# Minibinder substitutions against a DUF971 domain-containing protein

The target was a DUF971 domain-containing protein from Myxococcota.

Target sequence: MSETIQPVEIHAPQGAQRLEIVWEDGVRAGYSHRVLRGFCPCAKCQGHQGPIQWLEYIEAYPPEKLLIDEIFEVGSYAIGFKFSDGHSTGIYRYGLLRALTGLEGRSFEQLRTVSFER

Starting binder sequence: QRRAGEEGYHSVLFRAADGSIVISRVKGPFPADGPAALDRMIDINLRRMRRYLPRISDEPFARMARRYYSPEEFETVMARFRARRAAQ

The predicted pose of the binder on its target:
């Protein structure tokens, strides 16, 4: 039976551009803040239907707009981020965060070719 | 509010002294009743947080503890937390 994989540790070092997650299956992964912001699932970013796609305008953001100022928990199934660009409306289900594993270091051209279920 | 013995995760979210934001999550099942069950639950939680324990202040830990422990258990939990943190 499949079920949503759960994180056991989430760590956002101050001033960094990288979130770290330790997953319950032992996977340890980093997630660039740009990738997190660029796949923001909120309706303002993605509309109300369709897959979560790369937001090309994020490519031009300077690093100081991509800091994570706050993290907040949404029930037991998701987290949100307050980014230093003022954006805070994304609710990242743990399945989405897991699916973003491995995108750190991908080129913008590569990021434009992938999408995720809502 | 979760009951003792239920499966699930309980979380401590805090900002550490170095400015990092940390969420630490511990999976149940949690002990249902009794002093020995409480001791075991406290020990499991504190062991899983060991890496961050010196950096967790009373307030974020107390916030987690209020969700899962009775008012009577709460004081025992906080005393154990403080003692374990001090022993690091």
């Amino acid at each position: 039976m499949s079920e949503t994989i759960q994180p056991v540790e989430i760590h956002a070092p101050q001033g960094a551009q990288r979130l770290e997650i330790v997953w319950e299956d032992g996977v340890r992964a980093g997630y660039s803040h740009r990738v997190l912001r660029g796949f923001c699932p909120c309706a303002k970013c993605q509309g109300h239907q369709g897959p979560i796609q790369w937001l090309e305008y994020i490519e031009a953001y300077p690093p100081e707009k991509l800091l994570i100022d706050e993290i907040f928990e949404v029930g037991s199934y998701a987290i949100g981020f307050k980014f230093s660009d003022g954006h805070s409306t994304g609710i990242y289900r743990y399945g989405l965060l897991r699916a973003l594993t491995g995108l750190e270091g991908r080129s913008f051209e590569q990021l434009r070719t992938v999408s995720f279920e809502r | 509010q979760r009951r003792a013995g239920e499966e699930g995760y309980h979380s401590v979210l805090f900002r550490a002294a170095d400015g990092s934001i940390v969420i630490s999550r511990v999976k149940g099942p949690f002990p249902a009743d009794g002093p020995a069950a409480l001791d075991r639950m406290i020990d499991i939680n504190l062991r899983r947080m060991r890496r961050y324990l010196p950096r967790i202040s009373d307030e974020p830990f107390a916030r987690m503890a209020r969700r899962y422990y009775s008012p009577e258990e709460f004081e025992t939990v906080m005393a154990r937390f403080r003692a374990r943190r001090a022993a690091q």

All structures and binding outcomes described here were computed, not measured.

1. With Y9L+I23L+R25A, predicted binding came out far weaker than for the reference, the best design so far and at this point the starting binder. On the binder's first strand, Y9 had touched target Q6 and hydrogen-bonded to target E24. On its second, I23 and R25 had paired through their backbones with target I10 and V8, and R25 had also hydrogen-bonded to target Q6, P7 and S76. The mutant could not be placed reliably, and no single substitution could be blamed.

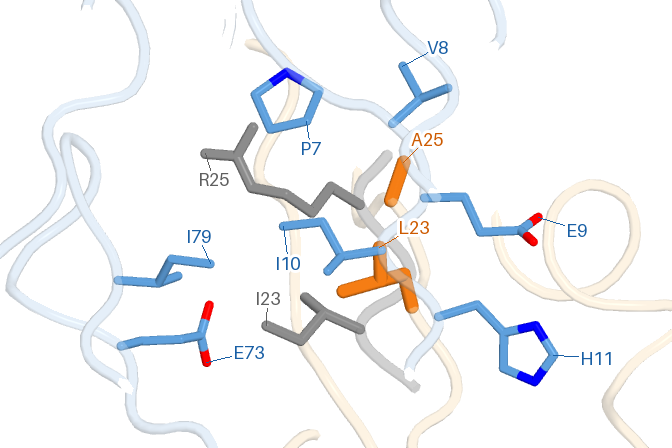
R25A and I23L laid onto the reference pose near target V8, I10 and E73, with old side chains gray, new ones orange and target residues blue. In every panel, a dashed line is a polar contact in that particular model; the description keeps to bonds found in a majority of the models.

2. G19F+R25K was predicted to weaken binding greatly. Binder G19, on the second strand, had only grazed target Q14, while R25 had lain against target P7, V8 and Y94. Lysine keeps arginine's charge but not its branched hydrogen-bonding tip, and phenylalanine adds considerable bulk. No dependable complex emerged to show which mattered.

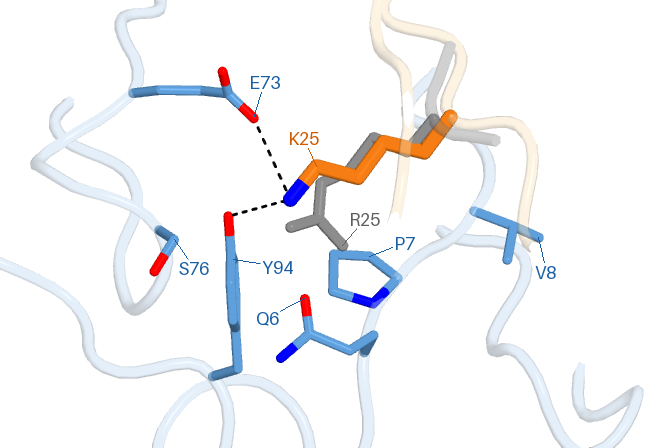
R25K beside target Q6, P7, V8, S76 and Y94.

3. For Y9H+S20R+R25F, the computed consequence for complex formation was a large loss. All three original side chains had made hydrogen bonds, including one from binder S20 on the second strand to target H11. The replacements may not have reproduced them, but the mutant's position was too uncertain to tell.

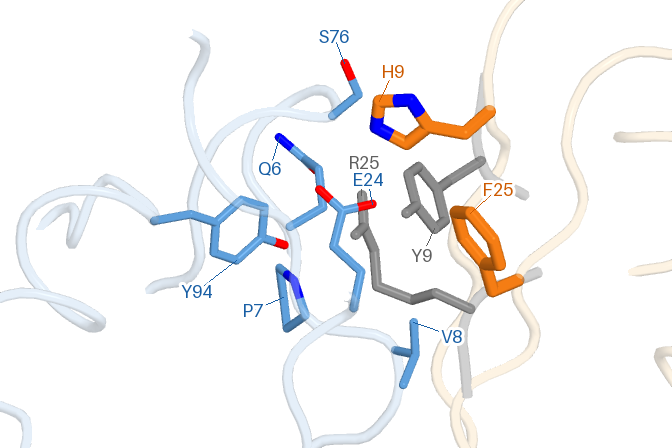
R25F and Y9H laid onto the reference pose near target Q6, E24 and Y94.

4. With R15Q+D18V+R25A, the binder's modelled hold on the target loosened sharply. Binder R15, on the first strand, had hydrogen-bonded to the backbone of target D69, and loop residue D18 had brushed target Q14. Shortening both arginines plausibly removed polar contacts at both ends of the interface, although no trustworthy pose confirmed this.

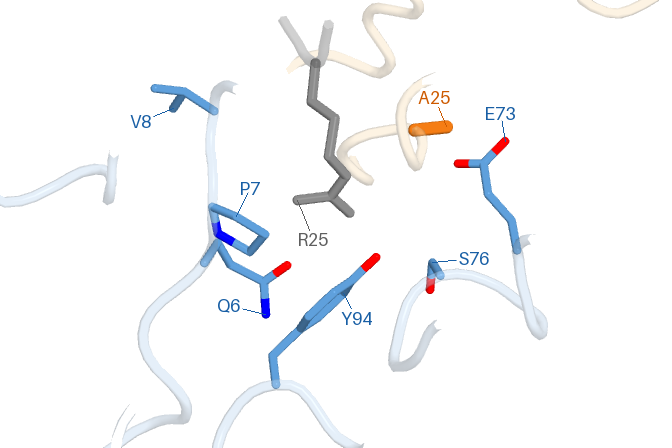
R25A laid onto the reference pose near target Q6, P7, V8 and S76.

5. With I21V+R25K, predicted binding fell far below that of the reference. Binder I21, on the second strand, had paired with the backbone of target A12 and rested against target E70 and I71. Valine offers one carbon fewer for that packing, but its effect could not be separated from that of the lysine, and the mutant found no convincing placement.

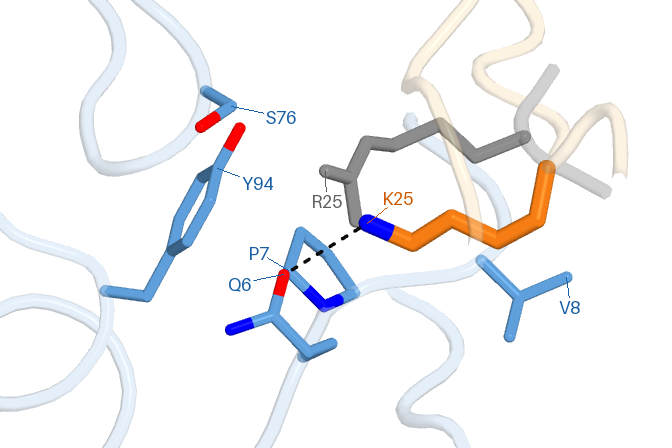
R25K with target Q6, P7, V8, S76 and Y94 around it.

6. G19Q+S20T+I23R was expected to weaken binding severely, and its binding mode was unresolved. Binder I23 had packed against target I10 and E73. Arginine might have complemented the glutamate, but a charge beside the isoleucine may have been costly. The other substitutions added bulk near target Q14 and H11.

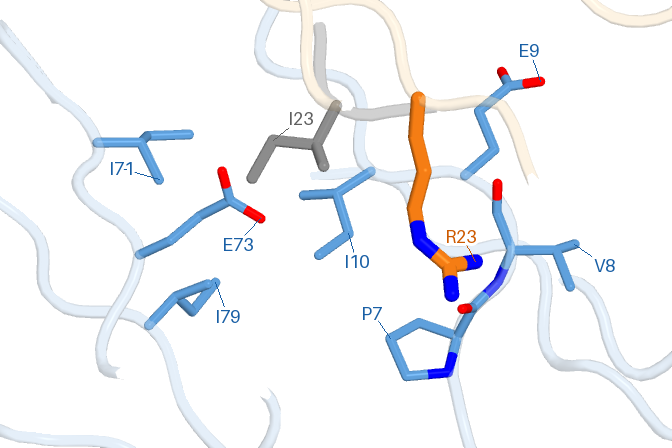
I23R laid onto the reference pose near target I10, I71, E73 and I79.

7. S20Y+R25W brought a large predicted loss in complex formation. Two aromatic rings replaced the binder serine that bonded to target H11 and the arginine that reached target Q6, P7 and S76. They may have crowded the paired strands, though there was no reliable structure in which to check.

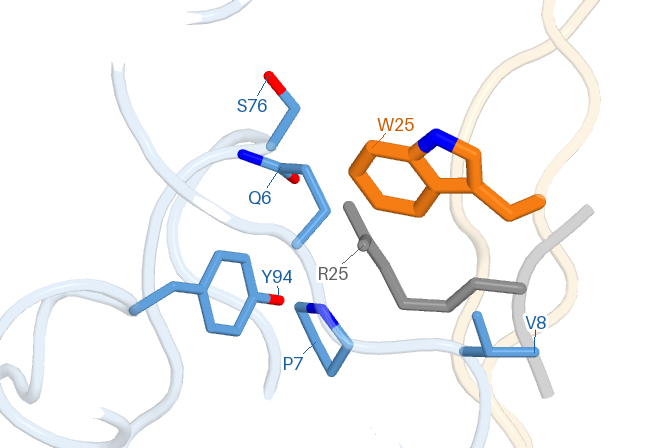
R25W next to target Q6, P7, V8, S76 and Y94.

8. With I23F+R25I, the computed hold on the target became much looser, leaving no credible pose. Both new side chains were hydrophobic, so greasiness alone was evidently insufficient on the binder's second strand. Phenylalanine may have fitted poorly against target I10, and isoleucine could not supply the side-chain hydrogen bonds of R25.

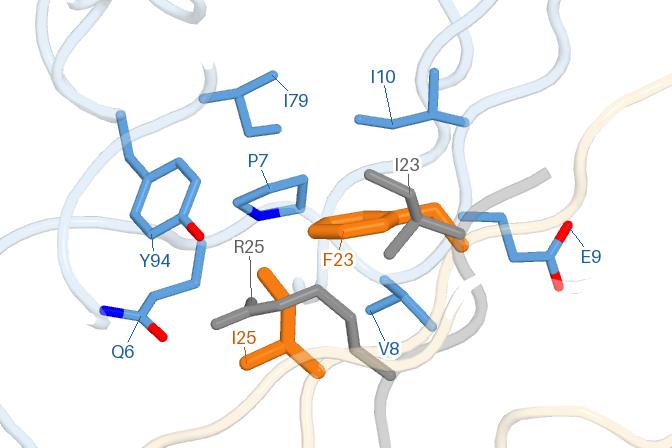
I23F and R25I facing target V8, I10, I79 and Y94.

9. With I21L+K27Q, modelled binding came out far weaker than for the reference. Leucine changed the branching of the binder side chain lying against target E70 and I71. Glutamine removed a positive charge at the end of the second strand, where K27 had only lightly touched target E24. The complex became uncertain, and the old contacts did not readily explain so large an effect.

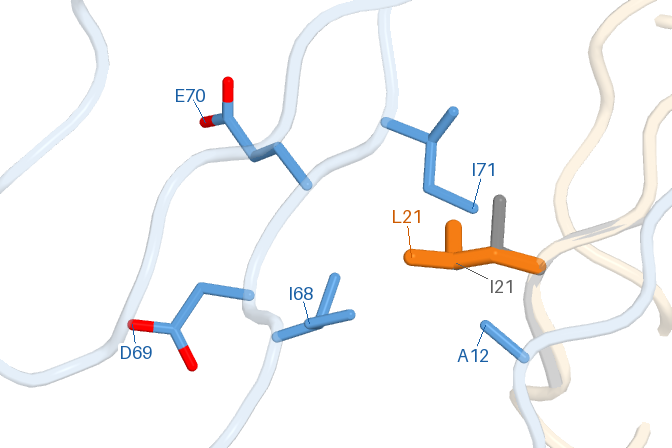
I21L beside target A12, E70 and I71.

10. S11R+S24E was predicted to impair binding heavily, with no well-defined complex. Binder S11, on the first strand, had hydrogen-bonded to target E73, and S24, on the second, had skimmed target V8. Arginine may have been too long for a contact that serine already made, and the new glutamate may have been repelled by nearby target E9.

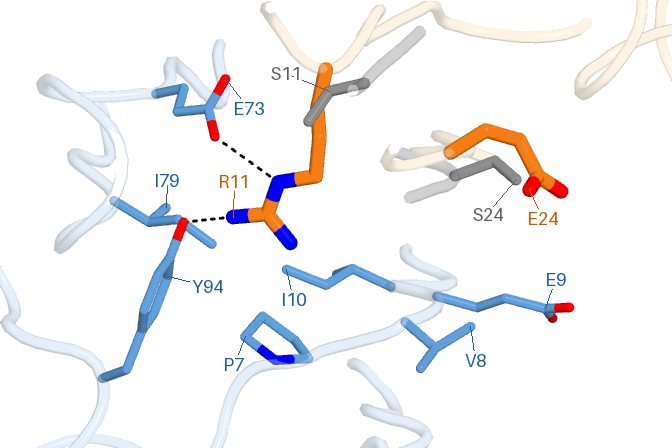
S11R and S24E near target V8, E9 and E73.

11. For S24V+K27H+Y52V, the predicted consequence was a steep loss of binding. Binder Y52, on the first helix, had hydrogen-bonded to target E9, which a valine side chain cannot do. That loss may have contributed, as the two strand positions had made only glancing contact with target V8 and E24. The mutant's placement remained doubtful.

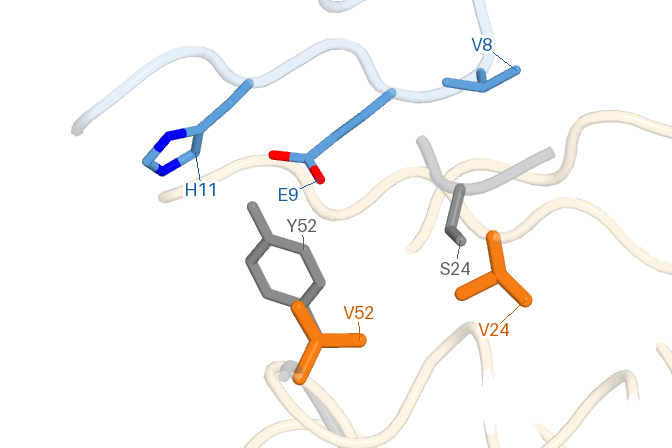
Y52V and S24V laid onto the reference pose near target V8, E9 and H11.

12. With I21V+I23N+R25Q, the binder's predicted grip slackened greatly, and no secure pose remained. These were the three binder residues whose backbones had paired with target A12, I10 and V8. Every side chain became smaller, and asparagine put a polar group against target I10, probably weakening the packing that supported the pairing.

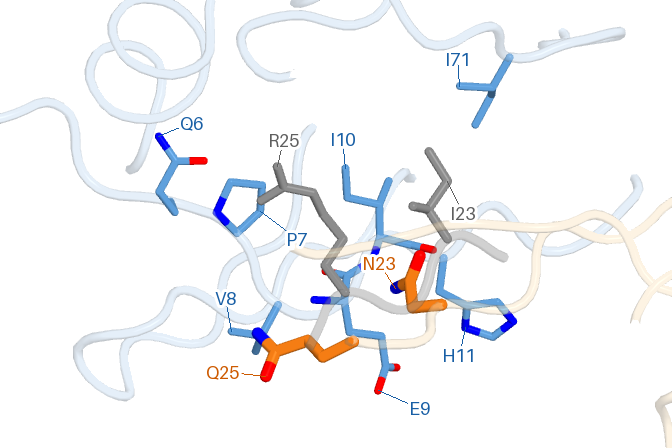
R25Q and I23N laid onto the reference pose near target Q6, V8 and I10.

13. With I23L+Y69F, predicted binding came out far stronger, and this mutant became the reference. Binder L23 kept the backbone bond to target I10 and the packing against target I10 and E73. Binder position 69, in a loop, had no persistent target contact before or after. Elsewhere, binder R67 on the second helix gained a hydrogen bond to the backbone of target G75, while binder L13 lost contact with target E73. Removing the tyrosine hydroxyl may have let the helix settle differently, but the contacts explained little of the gain, and neither substitution was tested alone.

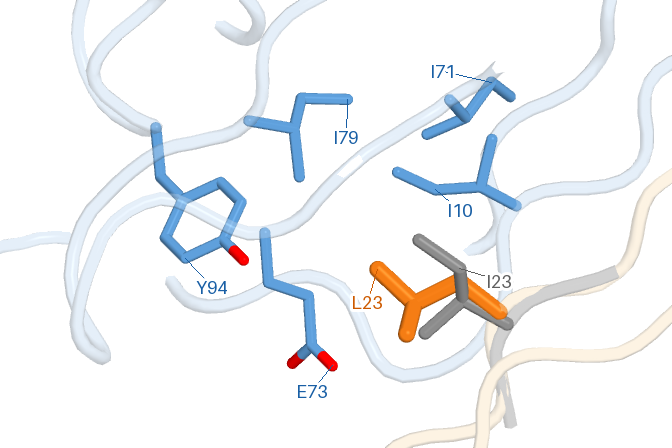
I23L among target I10, I71, E73, I79 and Y94.

14. E6Q+I21L+R25H was predicted to weaken binding greatly relative to the new reference. Binder loop residue E6 had bonded to target S76 through a backbone contact that glutamine could in principle keep. Leucine again reshaped the packing against target E70 and I71, and histidine lacked the reach of R25. Without a dependable pose, the cause stayed open.

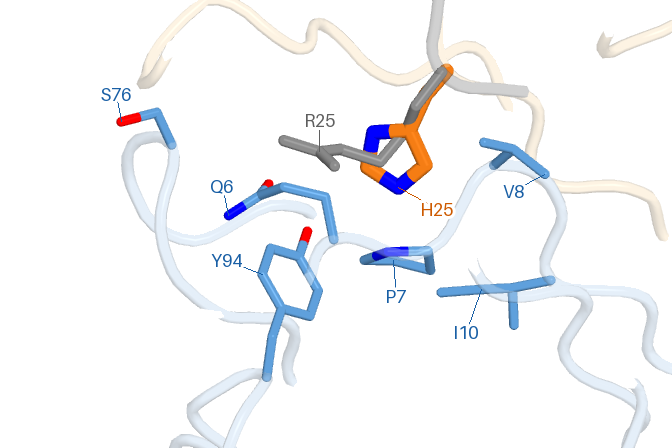
R25H close to target Q6, P7, V8, S76 and Y94.

15. L23I+R25M+F69Y gave a large computed loss in complex formation and could not be positioned with confidence. It amounted to the starting binder with R25M alone. Methionine is long enough to lie along target P7 and V8 but lacks arginine's hydrogen-bond donors, which suggested that the starting design had relied on them.

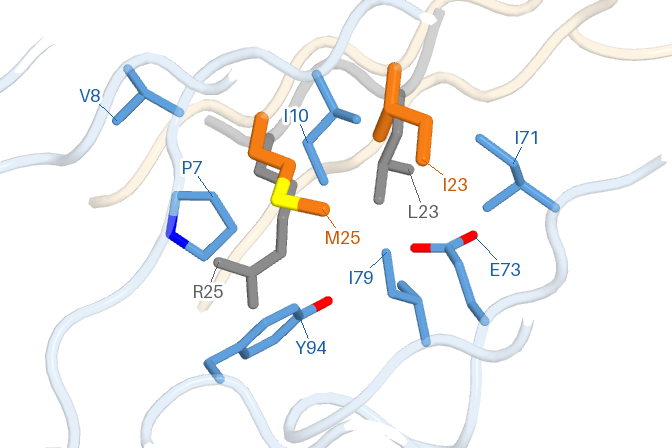
R25M and L23I near target P7, V8, I10 and E73.

16. With Y9L+R25A+N45H, the modelled hold on the target tightened, and this mutant became the reference. Binder L9 gave up the hydrogen bond to target E24 but packed against both target Q6 and Y94. Binder A25 kept only its backbone bond and packing with target V8, so leucine may have taken over the arginine's role at Y94. Binder K27 gained a salt bridge to target E24, and L13 regained contact with target E73. Position 45, on the binder's first helix, made no lasting target contact as either residue. This mutant differed from the first only by N45H+Y69F, so that pair, apparently acting indirectly, separated two very different predictions.

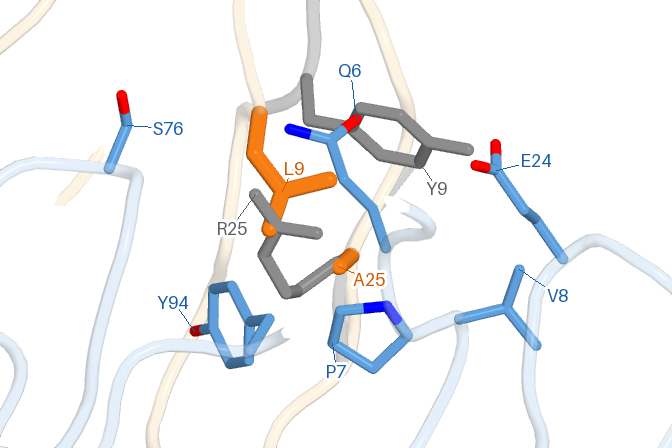
R25A and Y9L beside target Q6, V8, E24 and Y94.

17. With L9I+L23E+K27Y, predicted binding came out far weaker than for the reference, with no settled pose. Glutamate placed a negative charge where binder L23 had met hydrophobic target I10 and acidic E73, a likely mismatch with both. Tyrosine could not retain the salt bridge to target E24, and isoleucine altered the shape presented to target Q6 and Y94.

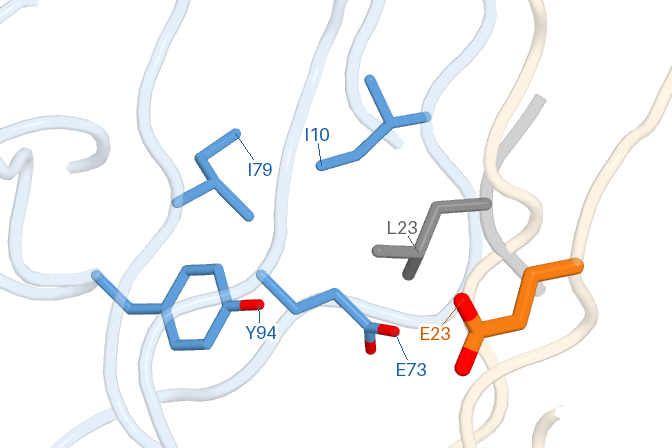
L23E laid onto the reference pose near target I10, E73, I79 and Y94.

The best design was mutant 16, carrying Y9L+I23L+R25A+N45H+Y69F. Its interface was modelled with confidence, and its predicted binding was far stronger than that of the starting binder.

Final binder sequence: QRRAGEEGLHSVLFRAADGSIVLSAVKGPFPADGPAALDRMIDIHLRRMRRYLPRISDEPFARMARRYFSPEEFETVMARFRARRAAQ

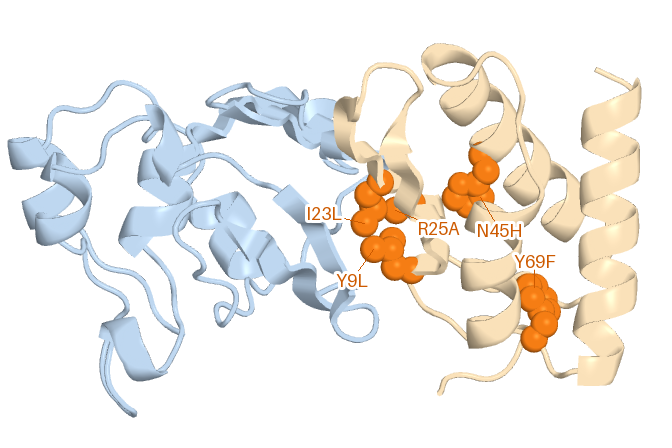
The whole final complex, with the target pale blue, the binder pale orange and side chains that differ from the start as orange spheres.

The predictions favored a binder strand pairing through positions 21, 23 and 25 with the backbone of target A12, I10 and V8. The best design used aliphatic side chains for packing: I21 against target E70 and I71, L23 against I10 and E73, L13 against I71 and E73, and L9 against Q6 and Y94. Alanine sufficed at binder position 25 in the company of L9, L23, H45 and F69, although every other mutant that replaced R25 fared much worse.

Around this core, the predictions favored polar and basic partners for a largely acidic surface. Binder K27, R51 and R67 formed salt bridges with target E24, E9 and E73, respectively. Binder S11, S20 and Y52 hydrogen-bonded to target E73, H11 and E9, and binder R15, R48 and R67 to the backbone of target D69, V8 and G75.

Disfavored designs included those with charged, polar or aromatic residues at binder position 23, larger residues at 11, 19 or 20, or replacements for I21 or K27. Those substitutions always came in combinations, so each is only a caution. The predictions also favored keeping H45 and F69 together, although neither held a steady contact with the target.